# Shaping a two-helix binder for an archaeal response regulator

A tyrosine projects from a helix of this archaeal response regulator, offering a broad aromatic ring to pack against. Around it lie a charged helical face, a stretch of strand with accessible backbone, and a nonpolar patch. The starting minibinder covers this site with two helices and has 63 residues. All structures and binding effects described here are computed, not measured.

Target sequence: MSEPTPLVVSVEDNPADVRLIEEGVAAVDRDIDFRVYNNGRNAIEQLTGDGGVPAESVQLVLLDLNIPGKSGLEILRYLRKDSELDAVPILTVSSSENPDDIRRVYESSANAYLTKPTDPDEFIQMITAAVRFWMPPISSSTTND

Starting binder: SAEEIIEELEELTPEANKSFREYLESLKKNGDSKDTEKALKRFQKTARKIERLRRKLRKELKQ

A model of the two together, with the target as the first chain:
Amino acid sequence: MSEPTPLVVSVEDNPADVRLIEEGVAAVDRDIDFRVYNNGRNAIEQLTGDGGVPAESVQLVLLDLNIPGKSGLEILRYLRKDSELDAVPILTVSSSENPDDIRRVYESSANAYLTKPTDPDEFIQMITAAVRFWMPPISSSTTND
Amino acid sequence: SAEEIIEELEELTPEANKSFREYLESLKKNGDSKDTEKALKRFQKTARKIERLRRKLRKELKQ
Repeated sequence: MSEPTPLVVSVEDNPADVRLIEEGVAAVDRDIDFRVYNNGRNAIEQLTGDGGVPAESVQLVLLDLNIPGKSGLEILRYLRKDSELDAVPILTVSSSENPDDIRRVYESSANAYLTKPTDPDEFIQMITAAVRFWMPPISSSTTND
Repeated sequence: SAEEIIEELEELTPEANKSFREYLESLKKNGDSKDTEKALKRFQKTARKIERLRRKLRKELKQ
């Protein structure tokens, strides 16, 4: 009865967006831990190395490309170099659909590029649907071939 | 080739975002209707194709 609770991580510094993301994750009909880092350097430290977040618990990362300090693309590249996080779905979230940014995130192995809706209810629903689609099932990988 | 995969990903990403917005709009206007479910499935299909292409691209770029 003590399986680890899946963890969804958000790297986002806008407090209004954080609330919407948290609400979207909470609306998923599953027991999910949620953590937010508003600074990309802190996210990297906590998710890799000696940060204390067990890498195997992280099931999804939501990464805002517009984070002050270290750019979202730099964060994405750093997370993908970590062998324990290499397989974890990383969804980039942006206010625009700039083709150059889309190219760059996929070159750095993001799983998706999602455009932030301006309507708050749509934003919440986008997060809920994204978690359902990209986060593995509760009993993930119970069998191997 | 890697460039062909990237071009496909660039093309599919707006399509995935559009189908996702259509799902959200339908959910708001029509609830859990068959139109809403069709929009969700279209998004899911496009998203799975993007994931397969992303994996293929990663293997190409490791060369």

The tyrosine is the target's Y106. Target residues discussed here are all numbered 80 or higher, so lower numbers belong to the binder. Each step makes one or two swaps in the incumbent, the best design so far.

## Step 1: L9Y

Relative to the incumbent, L9Y is predicted to bind worse. L9, on the binder's first helix, rests against target Y106. With tyrosine there, the model cannot place the binder with confidence, so no new contacts can be read. The larger, more polar ring may fit poorly beside Y106. Leucine stays.

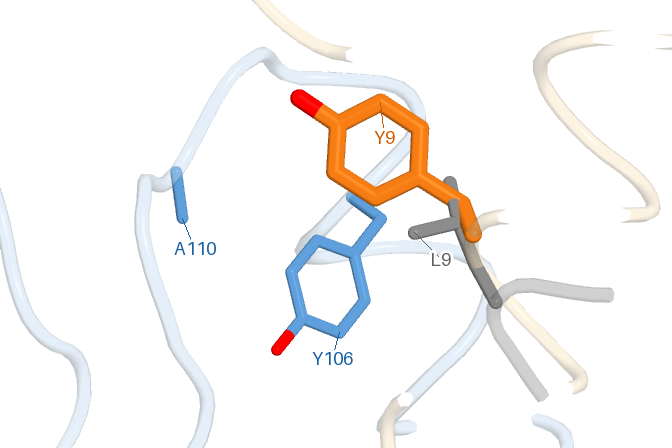
L9Y, with the old side chain in gray, the new one in orange, and target Y106 and A110 in blue. The close-ups each come from a single predicted structure, whose polar contacts are dashed; the discussion ignores those that don't recur across predictions.

## Step 2: L24V

If L24V is applied to the binder, binding is predicted to go up. L24, further along the first helix, packs against target E122, Q125 and M126. Valine keeps E122 and Q125, while the distant binder residue L61 gains contact with target E107. A side chain branched near the backbone may sit better here, though the local contacts show no obvious gain. V24 is carried forward.

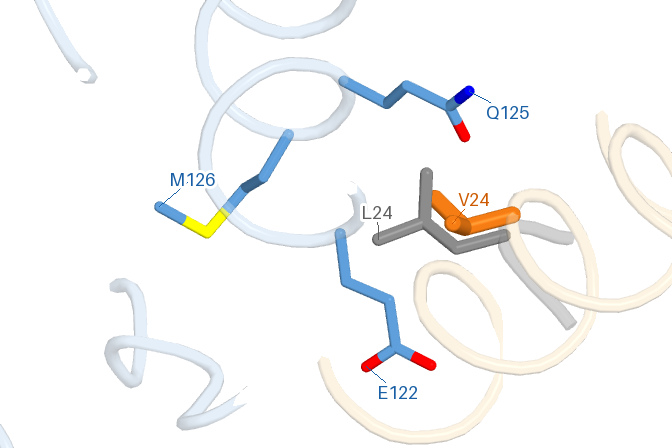
L24V beside target E122, Q125 and M126.

## Step 3: I50Y

In this model, I50Y appears to leave the binder far worse at binding the target. I50 meets target Y106 from the second helix, and the variant has no reliable bound arrangement. As at position 9, a space suited to an aliphatic side chain probably cannot take a tyrosine. The swap is dropped.

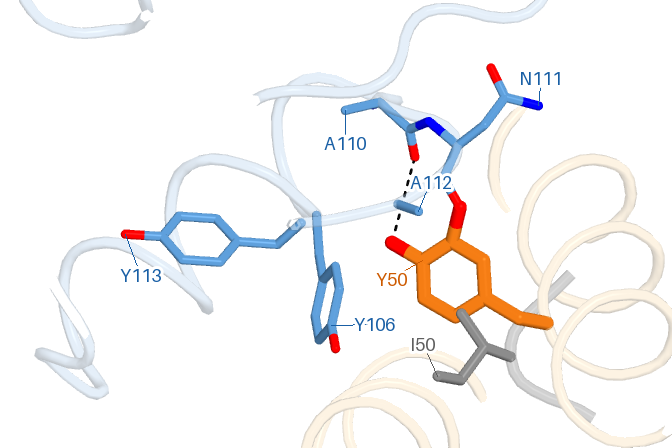
I50Y with target Y106, A110, N111, A112 and Y113.

## Step 4: L53A

Applied to this binder, L53A is predicted to be neutral for binding the target. Neither leucine nor alanine makes lasting contact with the target from this second-helix position, so trimming it plausibly costs the interface little. Binder R58 loses its proximity to the similarly charged target R80, without evident benefit. A tie leaves the incumbent unchanged.

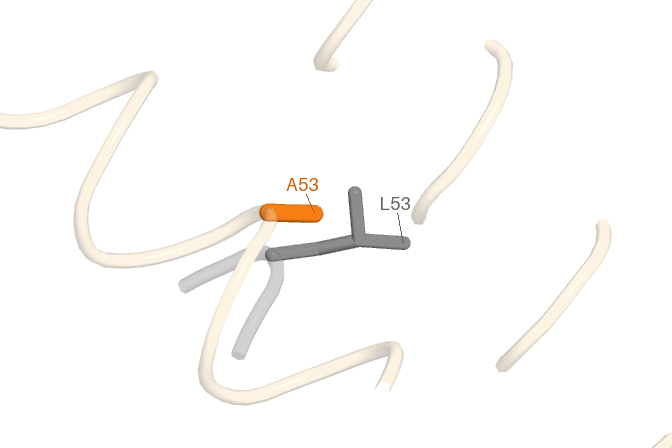
L53A, with no target residue near enough to draw.

## Step 5: L27S

Against the incumbent, L27S likely ties on predicted binding. Leucine only grazes target Q125 from the first helix, and the small, polar serine does the same, which suggests a peripheral position. Binder N17 gains a hydrogen bond to target T115, to no clear effect. L27 remains.

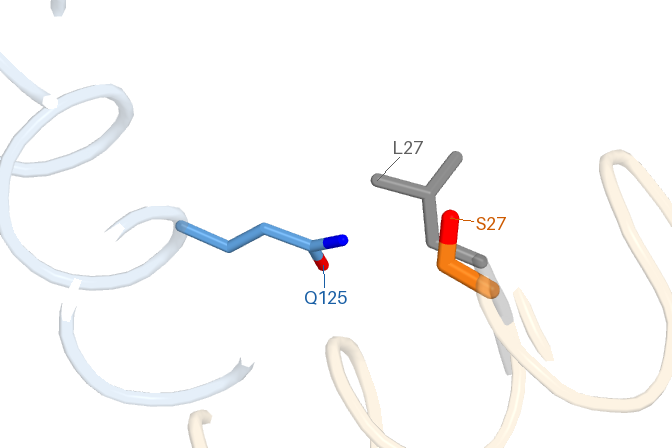
L27S next to target Q125.

## Step 6: I6L

Relative to the incumbent, I6L is predicted to bind better. Early in the first helix, both isomers lie against target R103 and E107, whose charged tips sit on hydrocarbon stems that can support nonpolar packing. The unchanged partners do not explain the gain. Leucine may fit those stems better, or its greater helix preference may help. L6 joins the incumbent.

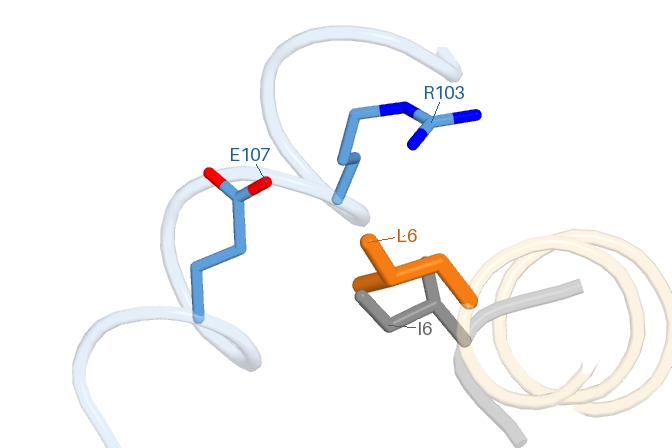
I6L with target R103 and E107.

## Step 7: F43I

If F43I is applied, binding is expected to stay flat. F43, on the second helix, touches the target's aromatic pair, F133 and W134, whereas isoleucine holds no persistent contact. Meanwhile, binder A47 gains packing with target W134, and binder N17 with target L114 and T115. These gains may offset the lost ring. F43 is retained.

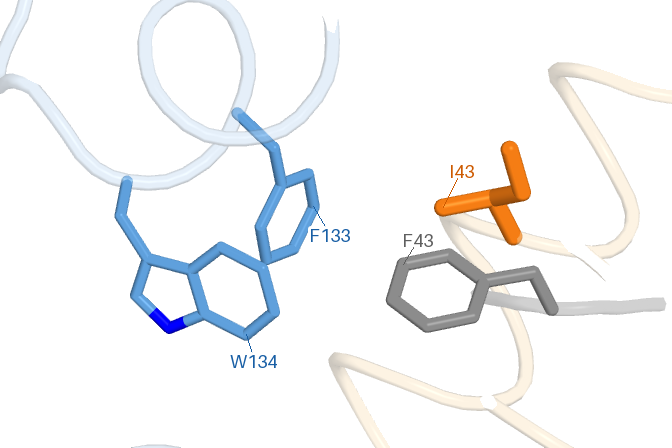
F43I beside target F133 and W134.

## Step 8: V24I

In this model, V24I appears to leave the binder no better or worse at binding. Valine now contacts target Q125, and isoleucine reaches E122 as well. Isoleucine has leucine's size but branches at the beta carbon like valine, so the three variants suggest that shape matters more than volume here. Valine stays.

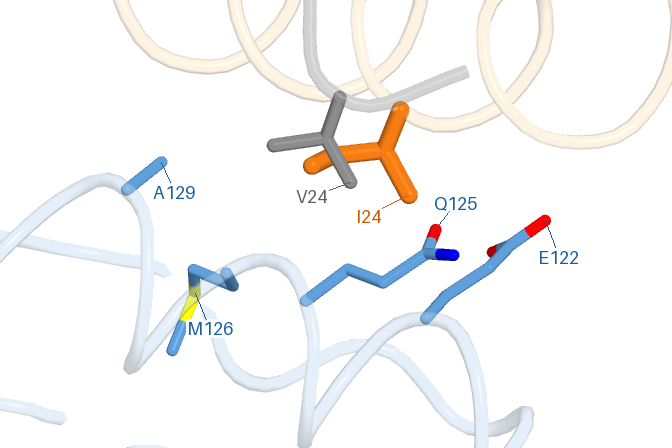
V24I with target E122, Q125, M126 and A129.

## Step 9: R58K

Applied to this binder, R58K is predicted to be neutral for binding. Near the end of the second helix, arginine forms a salt bridge with target D86. Lysine, also long and positive, preserves that bridge, which fits the unchanged outcome. The incumbent keeps R58.

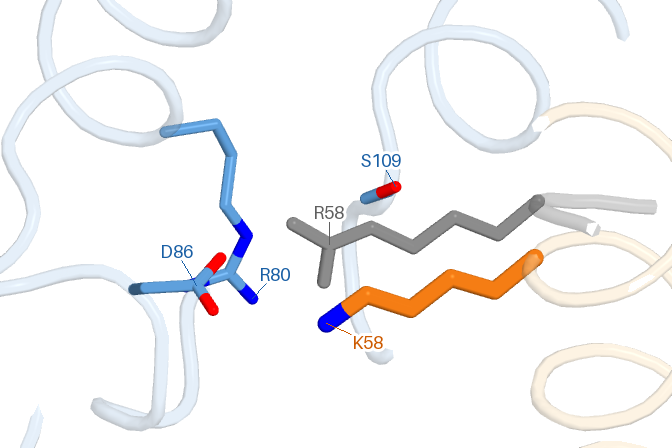
R58K near target R80, D86 and S109.

## Step 10: F43M

Against the incumbent, F43M is expected to tie on binding. Flexible, nonpolar methionine keeps the contact with target F133 but gives up W134. Together with the isoleucine result, this suggests that position 43 does not require an aromatic ring. The swap is not adopted.

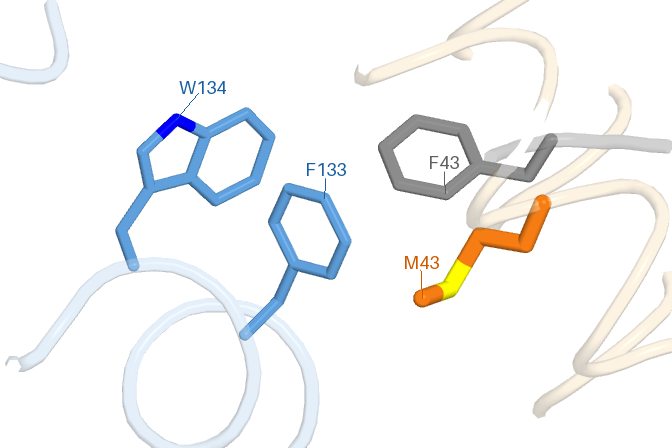
F43M with target F133 and W134.

## Step 11: E51N and R58Y

Relative to the incumbent, the design with E51N and R58Y is predicted to bind about the same. On the second helix, position 51 trades a glancing contact with target N111 for packing against D145, the last residue of the target chain. Tyrosine at 58 loses the bridge to target D86 and only brushes S109. Binder R54 also ceases to sit near the positive target R80. The effects may cancel or may each be small, and neither swap is kept.

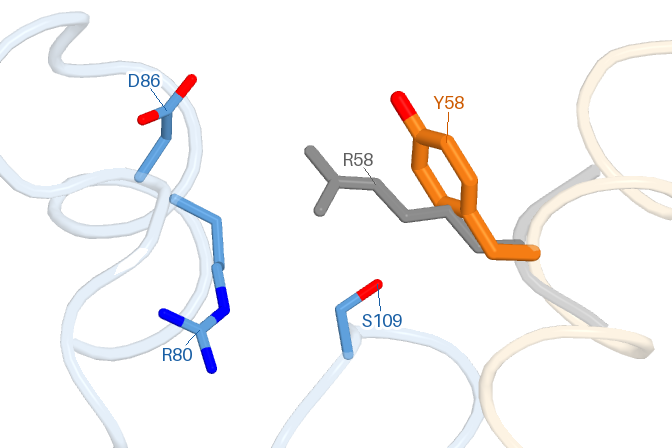
R58Y near target R80, D86 and S109.

## Step 12: N17H and E25D

If N17H and E25D are applied together, binding is predicted to go down. N17, midway along the first helix, hydrogen-bonds to target E97 and the backbone of Y113 and T115. Histidine keeps the E97 bond and leans on T115, but loses both backbone bonds. Aspartate at 25 still places a negative charge near target E122. Elsewhere, binder F20 loses target A130, while binder E51 gains a bond to target N111.

An amide can both donate and accept hydrogen bonds along a strand, so losing it is a plausible cause, but the swaps are not tested separately. Both are dropped.

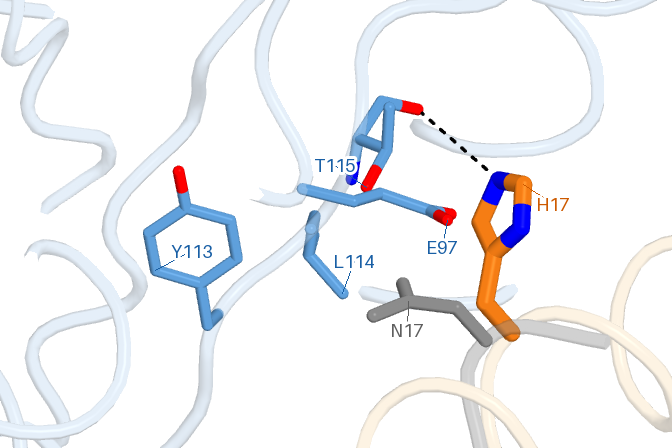
N17H with target E97, Y113, L114 and T115.

## Step 13: L57R

In this model, L57R appears to leave the binder worse at binding the target. Leucine packs against target Y106 from the second helix. Arginine instead lies against E107 and hydrogen-bonds to its backbone. Binder N17 loses its bonds to target E97 and the T115 backbone, and binder L61 loses E107. New contacts from binder T13 to Y106 and E51 to N111 apparently cannot compensate. The nonpolar leucine seems the better neighbor for the ring, and it stays.

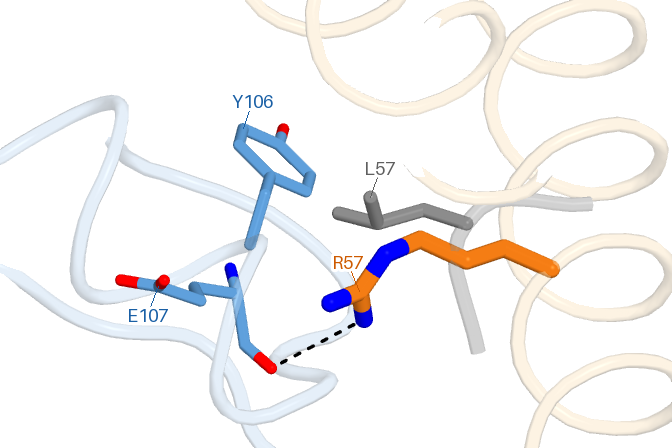
L57R beside target Y106 and E107.

## Step 14: E7D and E25R

Applied together, E7D and E25R are predicted to be beneficial for binding. Both lie on the first helix. E7 has no stable partner, whereas the shorter aspartate forms a salt bridge with target R103. At 25, arginine replaces a like-charge pairing with packing and a salt bridge to target E122. Binder E10 also gains target P99, although binder Y23 loses A129 and K28 loses its bridge to D119.

Better charge matching is a reasonable explanation, but neither swap can be credited alone. Both are carried forward.

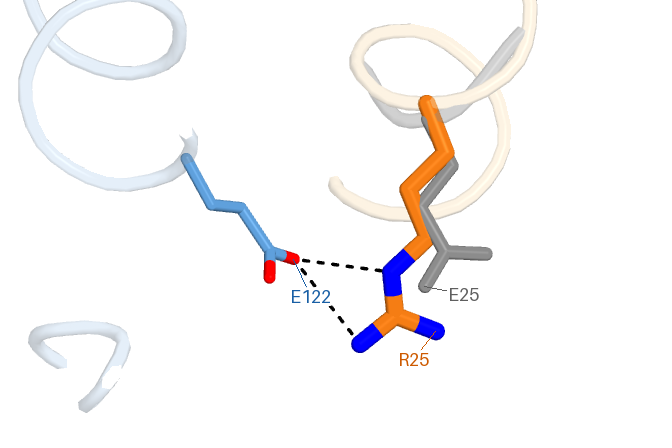
E25R with target E122.

## Step 15: T13Y

Against the incumbent, T13Y is predicted to lose on binding by a wide margin. The compact threonine on the first helix nestles against target I102 and Y113. With tyrosine, the model finds no trustworthy placement for the binder, perhaps because the ring is too bulky for this space. T13 remains.

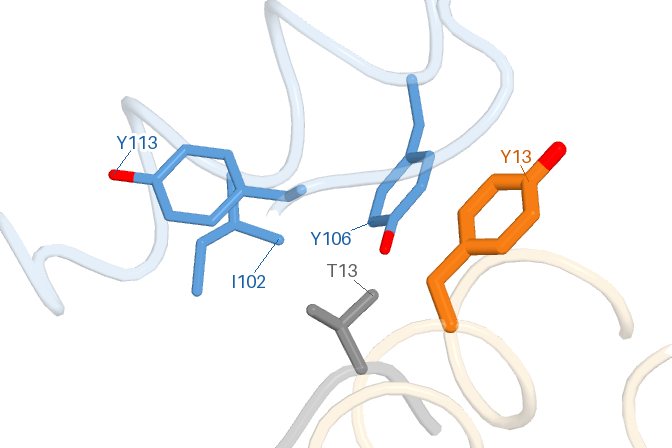
T13Y with target I102, Y106 and Y113.

## Step 16: E3A and A47L

Relative to the incumbent, the design with E3A and A47L is predicted to bind worse. Alanine at the start of the first helix gives up a salt bridge to target R103. On the second helix, leucine at 47 adds target W134 to the existing F133 contact, but binder F43 loses F133. Gains from binder V24, K28 and E51, to target E122, D119 and N111 respectively, do not rescue the pair. The lost charge, crowding at the aromatic patch, or both could be responsible. Neither swap is kept.

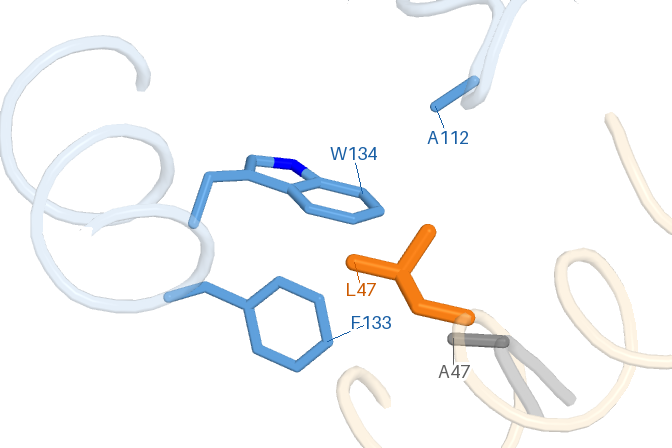
A47L beside target A112, F133 and W134.

## Step 17: Q44T

If Q44T is applied to the binder, binding is expected to go up. Glutamine and threonine both pack against target F133, and the new contacts appear further along the second helix. Binder E51 hydrogen-bonds to target N111, and binder R54 gains packing and a hydrogen bond with target S109. The shorter side chain may let the helix settle better against that loop. T44 is adopted.

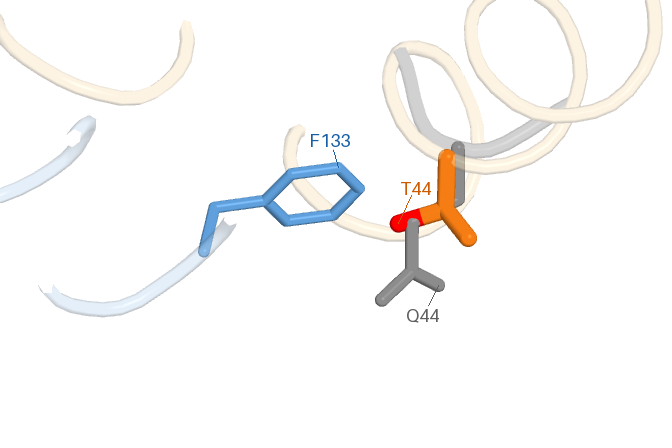
Q44T next to target F133.

## The resulting design

The best design carries I6L, E7D, L24V, E25R and Q44T. It is predicted to bind far better than the starting binder, and its interface is modelled with confidence.

Final binder: SAEEILDELEELTPEANKSFREYVRSLKKNGDSKDTEKALKRFTKTARKIERLRRKLRKELKQ

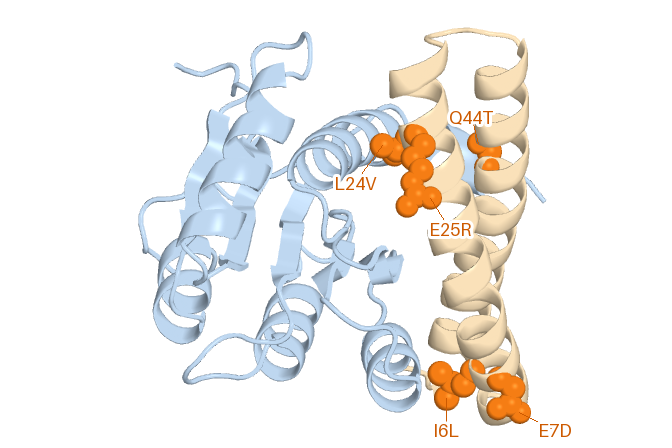
The final complex, with the target in pale blue, the binder in pale orange, and side chains that differ from the start as orange spheres.

## What this target wants

Around target Y106, the predictions favor aliphatic side chains at binder positions 9, 50 and 57, with a compact threonine at 13 against target I102 and Y113. They disfavor tyrosine at 9, tyrosine at 13 or 50 even more, and arginine at 57. Asparagine at 17 appears worth keeping for its backbone hydrogen bonds, though that evidence comes from a paired swap.

The favored designs also match the target's charges. Acidic residues at 3, 7 and 10 surround target R103, with leucine at 6 packing alongside, while basic residues at 25, 28 and 58 meet target E122, D121 and D86.

At the nonpolar patch, binder F20, which is never varied, contacts target M126, A129, A130 and W134. Nearby, the predictions favor a beta-branched residue at 24 and threonine at 44, and they disfavor enlarging A47 while removing the charge at 3. Positions 27, 43, 51, 53 and 58 tolerate the swaps tried, making them the likeliest places to vary without losing predicted binding.